# Fitting a two-helix minibinder to a C-type lectin domain

The starting design is a 68-residue minibinder that lays two helices against a C-type lectin domain-containing protein from Otophysi.

Target sequence: MNDQGEWNDEPCSRSHTFVCHEDELILIQKNLNWTEAVRYCRENHVDLVSVDSQEIQLMVTEVLHQASTTEVWLGLHYYCLMNLWIWVRGEVVCYQNWAPGVQIQLNDCSREHRAGALRSGGDHRWISLPRSQNLNFICTRHGST

Starting binder: SKRMIRKIIRTLKIILRDTNDTMMEIEDKIFDGEAGDPELAKKTLATLLEIRKFLERQMVKEEKLLAQ

Predicted structure:
């Protein structure tokens, strides 16, 4: 969808015209927990990936064949006290690709903080996993100019 | 100028990342029982979230100017 046509103050109403060809994605085959993956991407590239549009979702799907884990980390973090999912890079969470049924069981922080991951096979939808799980992950890196 | 807009966006992204890191550290301390004053820590976290929302809106506005 290329035009949302929204004129209110909601952040999601303004995403239709901004398409960035400058970002590139790289799958990292290291098995790191979520916090370590964020640090790795920030130290070596730009950040852990934000899938804030269908265009970016298609781009991440193109690199998923390289994954050696059944899921890969995204830059999606759940704030338990605020009941909010946030992209750590700062993009607004508007585009969503949650697997069916996963959202009903999301957000249980009684045992461990949770982050968003992408299924590397099947429908490539997002699921919520404990941050301590060791997975491959996708970094955003500087694109060629 | 588009050069200035890119500089503003870069600055906002840096602030947003630092704000997110601080929010995660505070939430981790509350969760681990290491916050000295948990109610103050929760208020600080809520304040940082509102600051983050403001910065997000500013970044979106700048990104739209850049796309023009």
């Amino acid at each position: 969808m290329n035009d949302q046509g929204e004129w209110n103050d909601e952040p999601c109403s303004r995403s239709h015209t901004f398409v960035c060809h400058e970002d590139e994605l790289i799958l990292i085959q290291k098995n790191l927990n979520w916090t370590e993956a964020v640090r790795y991407c920030r130290e070596n590239h730009v950040d852990l990936v934000s899938v804030d549009s269908q265009e970016i979702q298609l781009m991440v799907t193109e690199v998923l064949h390289q994954a050696s884990t059944t899921e890969v980390w995204l830059g999606l973090h759940y704030y338990c006290l605020m009941n909010l999912w946030i992209w750590v890079r700062g993009e607004v969470v508007c585009y969503q690709n949650w697997a069916p049924g996963v959202q009903i069981q999301l957000n249980d922080c009684s045992r461990e903080h949770r982050a968003g991951a992408l299924r590397s096979g099947g429908d490539h939808r997002w699921i919520s996993l404990p941050r301590s799980q060791n997975l491959n992950f996708i970094c955003t890196r500087h694109g060629s100019t | 100028s588009k050069r200035m807009i890119r500089k503003i966006i870069r600055t906002l992204k840096i602030i947003l990342r630092d704000t997110n890191d601080t929010m995660m550290e505070i939430e981790d301390k509350i969760f681990d029982g290491e916050a000295g004053d948990p109610e103050l820590a929760k208020k600080t976290l809520a304040t940082l979230l509102e600051i983050r929302k403001f910065l997000e809106r500013q970044m979106v506005k700048e990104e739209k100017l850049l796309a023009q």

Helix 1 makes most of the contacts. Its R17 and D21 lie by the target's R42, while its stretch from N20 to F31 follows the target's Y79 strand out to loops carrying L81 and H113. Helix 2 runs alongside, setting R52 against the target's I86 and E56 against the target's V92.

All structures and binding changes here are computed predictions, not measurements. Each variant is made from the best design so far and compared with it.

## Helix 1 along the target's Y79 and L81

Does M23W/F31Y make the binder stick better? No, predicted binding stays roughly where it was. The tryptophan keeps methionine's contact with the target's Y79 and also reaches L81, while the tyrosine stays against the target's H113 but leaves C109. With other contacts gained and lost nearby, the larger side chains appear to make an even trade, and neither is kept.

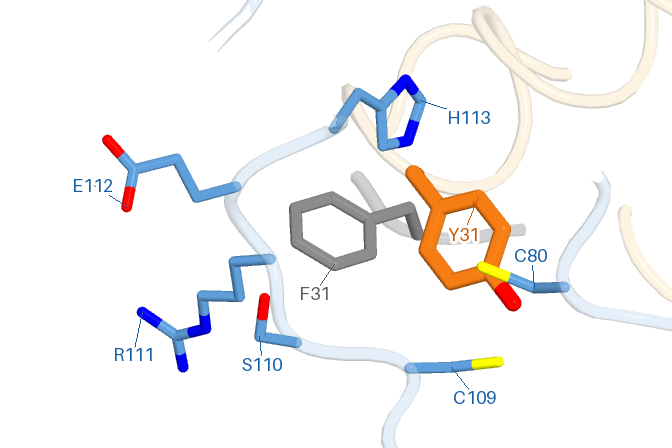
F31Y near the target's C109 and H113, with the old side chain gray, the new one orange and target residues blue. In every panel, a dashed line is a polar contact in that particular model; the discussion ignores those that don't recur across predictions.

Does E27G do anything to binding at all? Yes, it is predicted to weaken it. The glutamate rests against the target's Y79, C80, L81 and H113 and hydrogen-bonds to the backbone of C80 and L81. Glycine has no side chain to do this and tends to destabilize helices. Either could matter, but the variant cannot be placed reliably on the target, so the cause is uncertain.

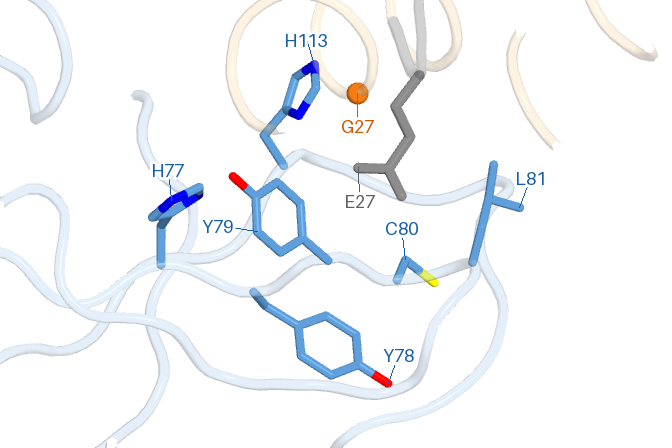
E27G beside the target's Y79, C80, L81 and H113.

Does E27D/F31L hurt binding? No, the pair is essentially neutral in the prediction. The shorter aspartate still touches the target's Y79 and L81 but loses the backbone hydrogen bonds. Leucine keeps the target's C109 and H113 and adds L81, and the binder's D32 gains a hydrogen bond to H113. These changes may offset each other, and the starting design stays.

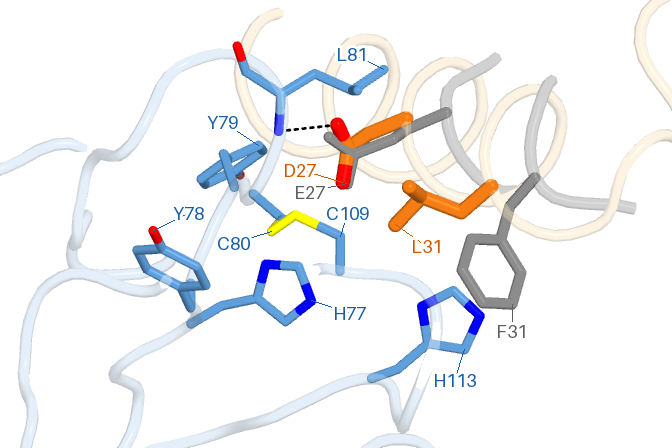
E27D/F31L among the target's Y79, L81, C109 and H113.

After F31V, does binding go down? No, predicted binding goes up by a large margin. Phenylalanine lies against the target's C109 and H113, whereas valine settles against L81 and C109. A compact, branched hydrophobic group probably fits these loops better than a ring. Reaching L81 is unlikely to be the whole reason, since leucine does that too. F31V is carried forward.

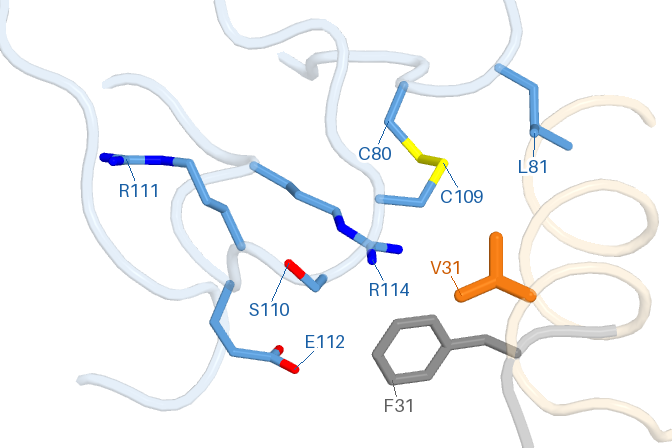
F31V with the target's C80, L81 and C109.

What is the impact of E27Q/I30A? Predicted binding strength falls sharply. Glutamine keeps the hydrogen bond to the target's C80 backbone but loses hold of L81, and alanine offers that leucine less hydrophobic surface than isoleucine does. The binder also shifts, and its R17 loses a salt bridge to the target's D47. A looser grip around L81 is a plausible cause, though neither edit can be blamed alone. Both are dropped.

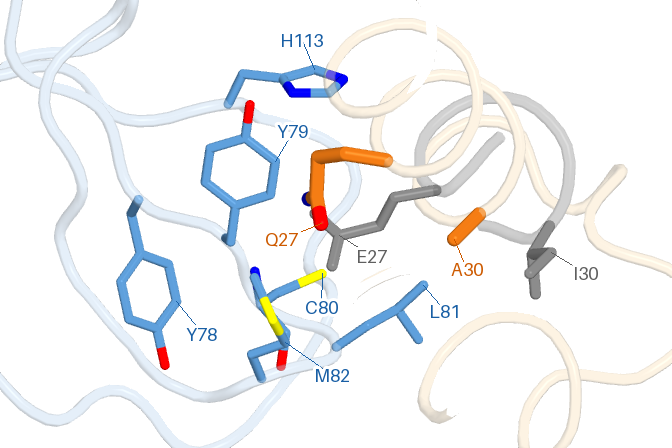
E27Q/I30A next to the target's Y79, C80 and L81.

Is binding up, down or flat after M23R? Down, according to the prediction. Arginine touches the target's Y79 as methionine does, but the binder moves: its N20 changes hydrogen-bond partners and its R17 loses the salt bridge to the target's D47. A charged group may suit this spot less well than a hydrophobic one, and M23 stays.

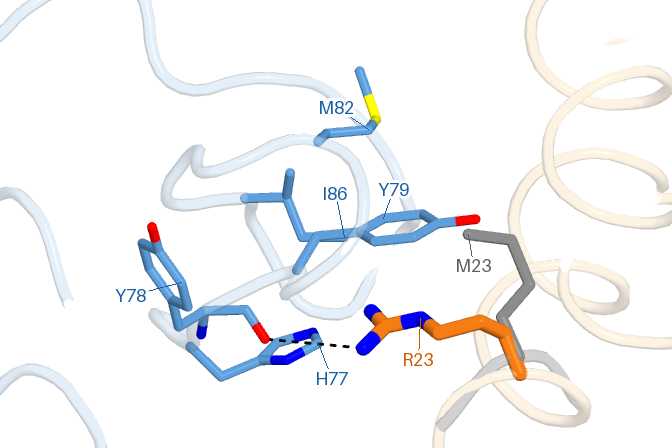
M23R near the target's Y79, M82 and I86.

## Helix 2 and the surface beside it

Does K61R give a tighter hold on the target? No, modelled binding hardly moves. Neither lysine nor arginine makes a lasting contact with the target from this spot late in helix 2, and the positive charge is preserved, which probably explains the result. The edit is not kept.

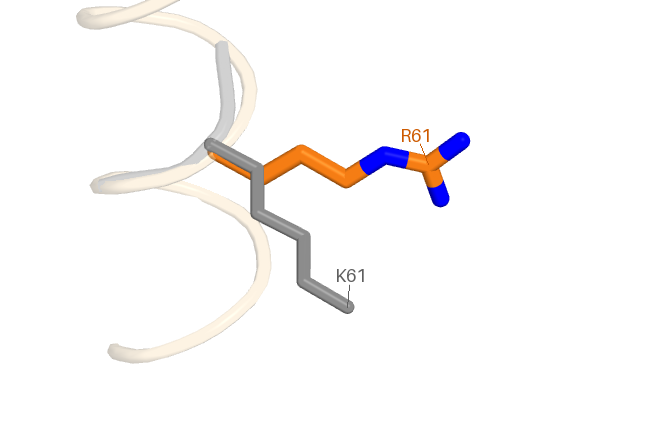
K61R, with the old binder laid onto the new pose and no target residue close enough to draw.

Does R52F have any effect on binding? Yes, it greatly strengthens predicted binding. Arginine touches only the target's I86, while phenylalanine lies against W7, I86 and G90. On helix 1, the binder's N20 gains hydrogen bonds to the target's Y79 and V88 backbone and gives up its bond to the W87 backbone. The likely lesson is that the nonpolar patch around I86 prefers a hydrophobic partner to a charged one. R52F joins F31V in the best design so far.

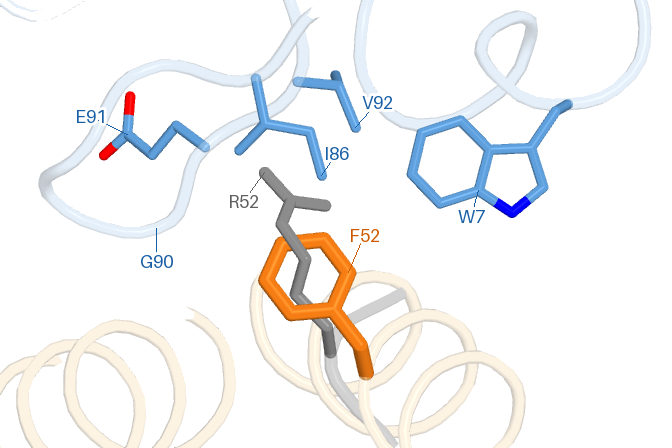
R52F with the target's W7, I86 and G90.

## Across both helices, from the target's Y79 to V92

Does binding suffer with N20L/K53I? No, the computed effect is essentially neutral. Leucine gives up asparagine's side-chain hydrogen bonds for nonpolar contact with the target's Y79, I86 and V88, while its backbone still bonds to Y79. On helix 2, isoleucine meets the target's W7 just as lysine does. Hydrophobic contact may make up for the lost bonds, but neither edit is kept.

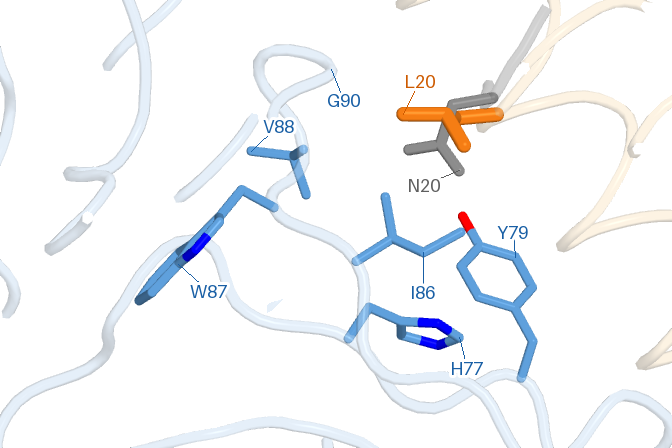
N20L among the target's Y79, I86, V88 and G90.

Does binding drop after E27H/E56Y? No, it is predicted to rise instead. Histidine preserves glutamate's hydrogen bonds to the target's C80 and L81 backbone, so that job needs no negative charge. Tyrosine keeps the target's P11 and V92, reaches E91, and hydrogen-bonds to R14 and the V92 backbone. The contacts change more at position 56, but the gain belongs to the pair, and both edits are carried forward.

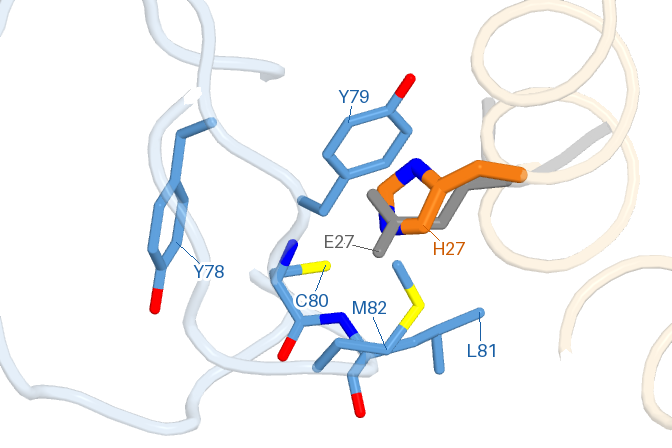
E27H beside the target's Y79, C80 and L81.

How does T19I affect binding strength? It leaves predicted strength about the same. Although it neighbours the binder's well-connected N20, position 19 has no stable contact with the target as either threonine or isoleucine. The added hydrophobic surface seems to find no partner, and T19 stays.

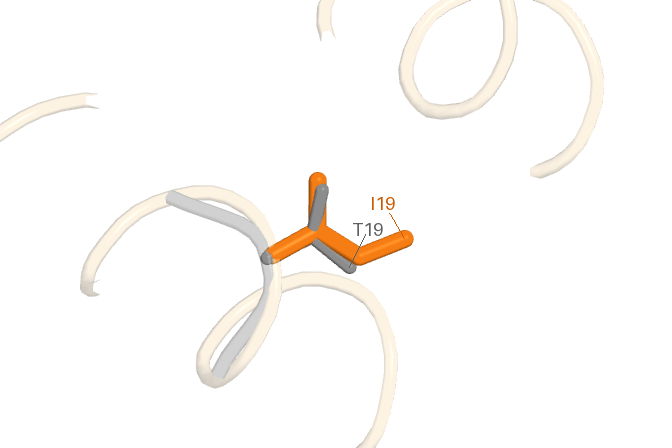
T19I, with no target residue near enough to be drawn.

Up, down or flat: where does R17W/Y56V take binding? Far down, in the prediction. Tryptophan keeps arginine's contact with the target's R89 but loses R42. Valine touches only the target's V92, giving up P11, E91 and tyrosine's hydrogen bonds, and the binder shifts. Both helices lose contacts, so the damage cannot be assigned to either edit, and the pair is discarded.

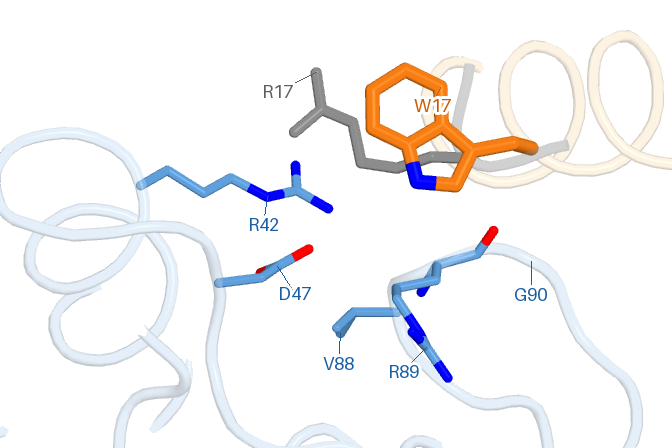
R17W near the target's R42, D47 and R89.

Does N20E/Y56V help the binder stick? No, it makes predicted binding much worse. Beforehand, the binder's N20 hydrogen-bonds to the target's H77 and Y79 and the backbone of W87 and V88. The variant has no dependable placement, so its contacts are unknown. A longer, charged glutamate may fit that network poorly, but Y56V appears in this large loss and the previous one, and could account for much of both. Neither edit is kept.

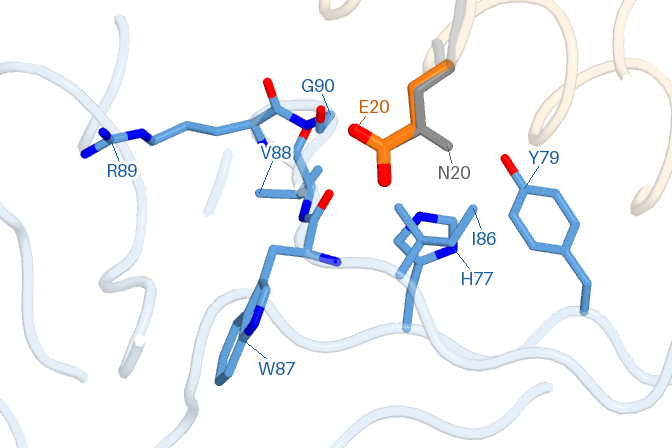
N20E, with the variant laid onto the earlier design's pose, near the target's H77, Y79, W87 and V88.

## Around the target's R42, W7 and R14

Is R17Y/K53L harmful to binding? No, it is expected to be about neutral. Tyrosine stays against the target's R42 and R89, replacing a close approach of positive charges with a hydrogen bond to R42. Leucine keeps lysine's contact with the target's W7. However, the binder's M24 loses the target's W34 and the binder's F52 loses W7, which may cancel any benefit. The best design so far is unchanged.

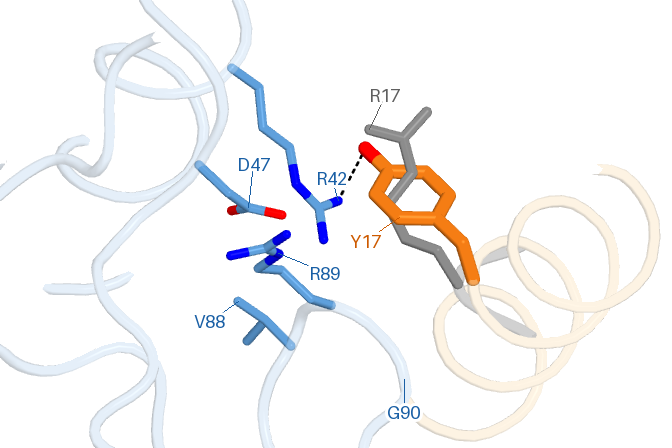
R17Y alongside the target's R42, D47 and R89.

Does binding fall with Y56H? No, it stays level in the prediction. Histidine lets go of the target's E91 and R14 but retains P11, V92 and the hydrogen bond to the V92 backbone. This suggests that a ring able to donate a hydrogen bond supplies most of what the site needs. Y56 remains in place.

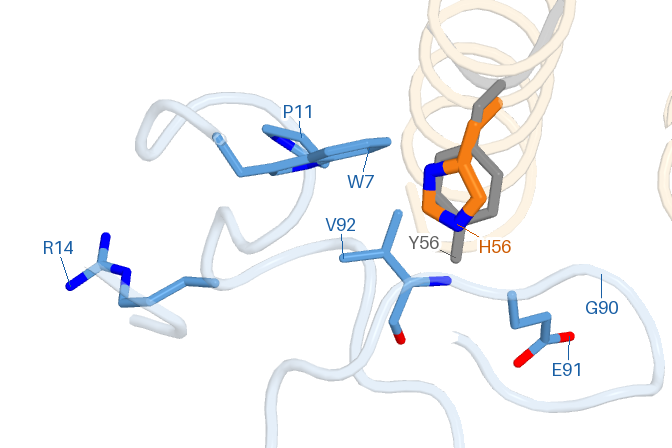
Y56H with the target's P11, R14, E91 and V92.

What does F52L/Y56H do to binding strength? Computed strength is largely unaffected. Leucine loses the target's W7 but still covers I86 and G90, and histidine again bonds to the target's V92 backbone. The binder's L16 also picks up the target's G90 and E91. Position 52 therefore seems to need hydrophobic character more than an aromatic ring, though neither edit is adopted.

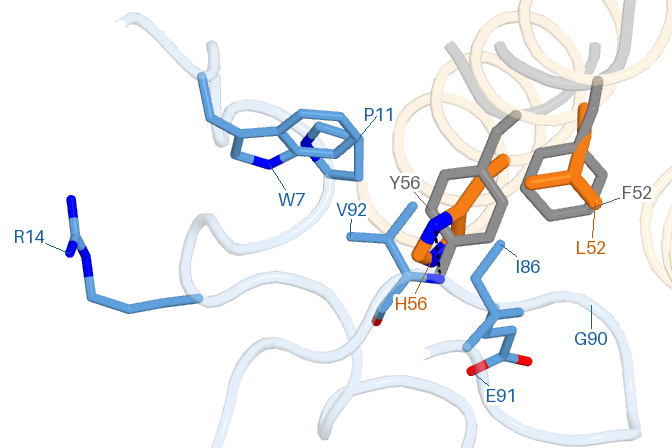
F52L/Y56H near the target's W7, I86, G90 and V92.

Does K13E send binding up, down or nowhere? The prediction is flat. The binder's lysine sits near the target's like-charged R14, and glutamate turns that encounter into a salt bridge. The contacts alone do not explain why this brings no gain, though surface charges are often screened by water. K13 stays.

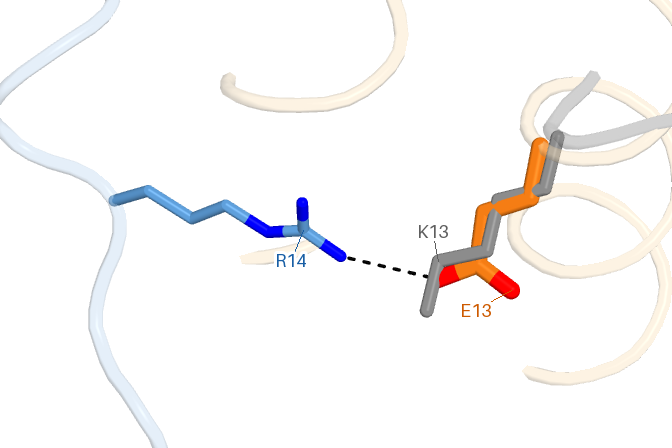
K13E next to the target's R14.

## The whole interface

The best design overall is E27H/F31V/R52F/E56Y, which is predicted to bind far better than the starting design.

Its sequence: SKRMIRKIIRTLKIILRDTNDTMMEIHDKIVDGEAGDPELAKKTLATLLEIFKFLYRQMVKEEKLLAQ

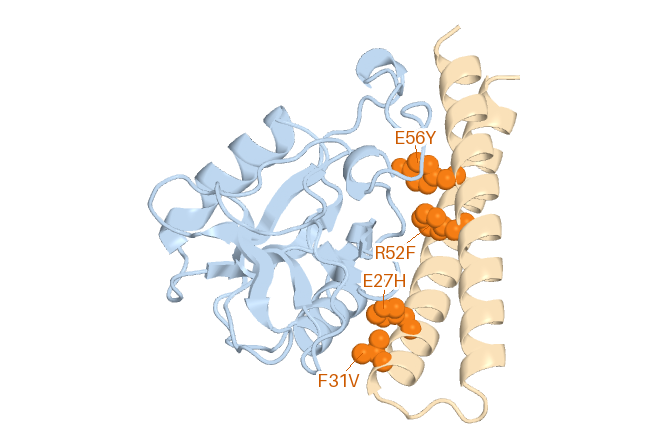
The whole final complex, with the target pale blue, the binder pale orange and the side chains that differ from the start as orange spheres.

The predictions most clearly favor well-fitted hydrophobic side chains at binder positions 31 and 52, where single edits bring large gains. Position 31 does best with a compact valine against the target's L81 and C109. Position 52 favors phenylalanine over arginine on the target's I86 and G90, and leucine appears to serve as well.

They also favor side chains that reach the target's backbone. At binder position 27, histidine or glutamate bonds to the target's C80 and L81, although aspartate is tolerated without those bonds when paired with F31L. At binder position 56, tyrosine or histidine both touches the target's V92 and bonds to its backbone. Between these sites, the binder's N20, M23 and M24 hold the target's Y79, with leucine tolerated at 20 and tryptophan at 23 in paired edits.

The predictions argue against glycine at binder position 27 and arginine at 23, and strongly against the pairs E27Q/I30A, R17W/Y56V and N20E/Y56V. They show little return from reversing the charge at binder position 13, or from the edits at 19 and 61, which make no lasting contact with the target.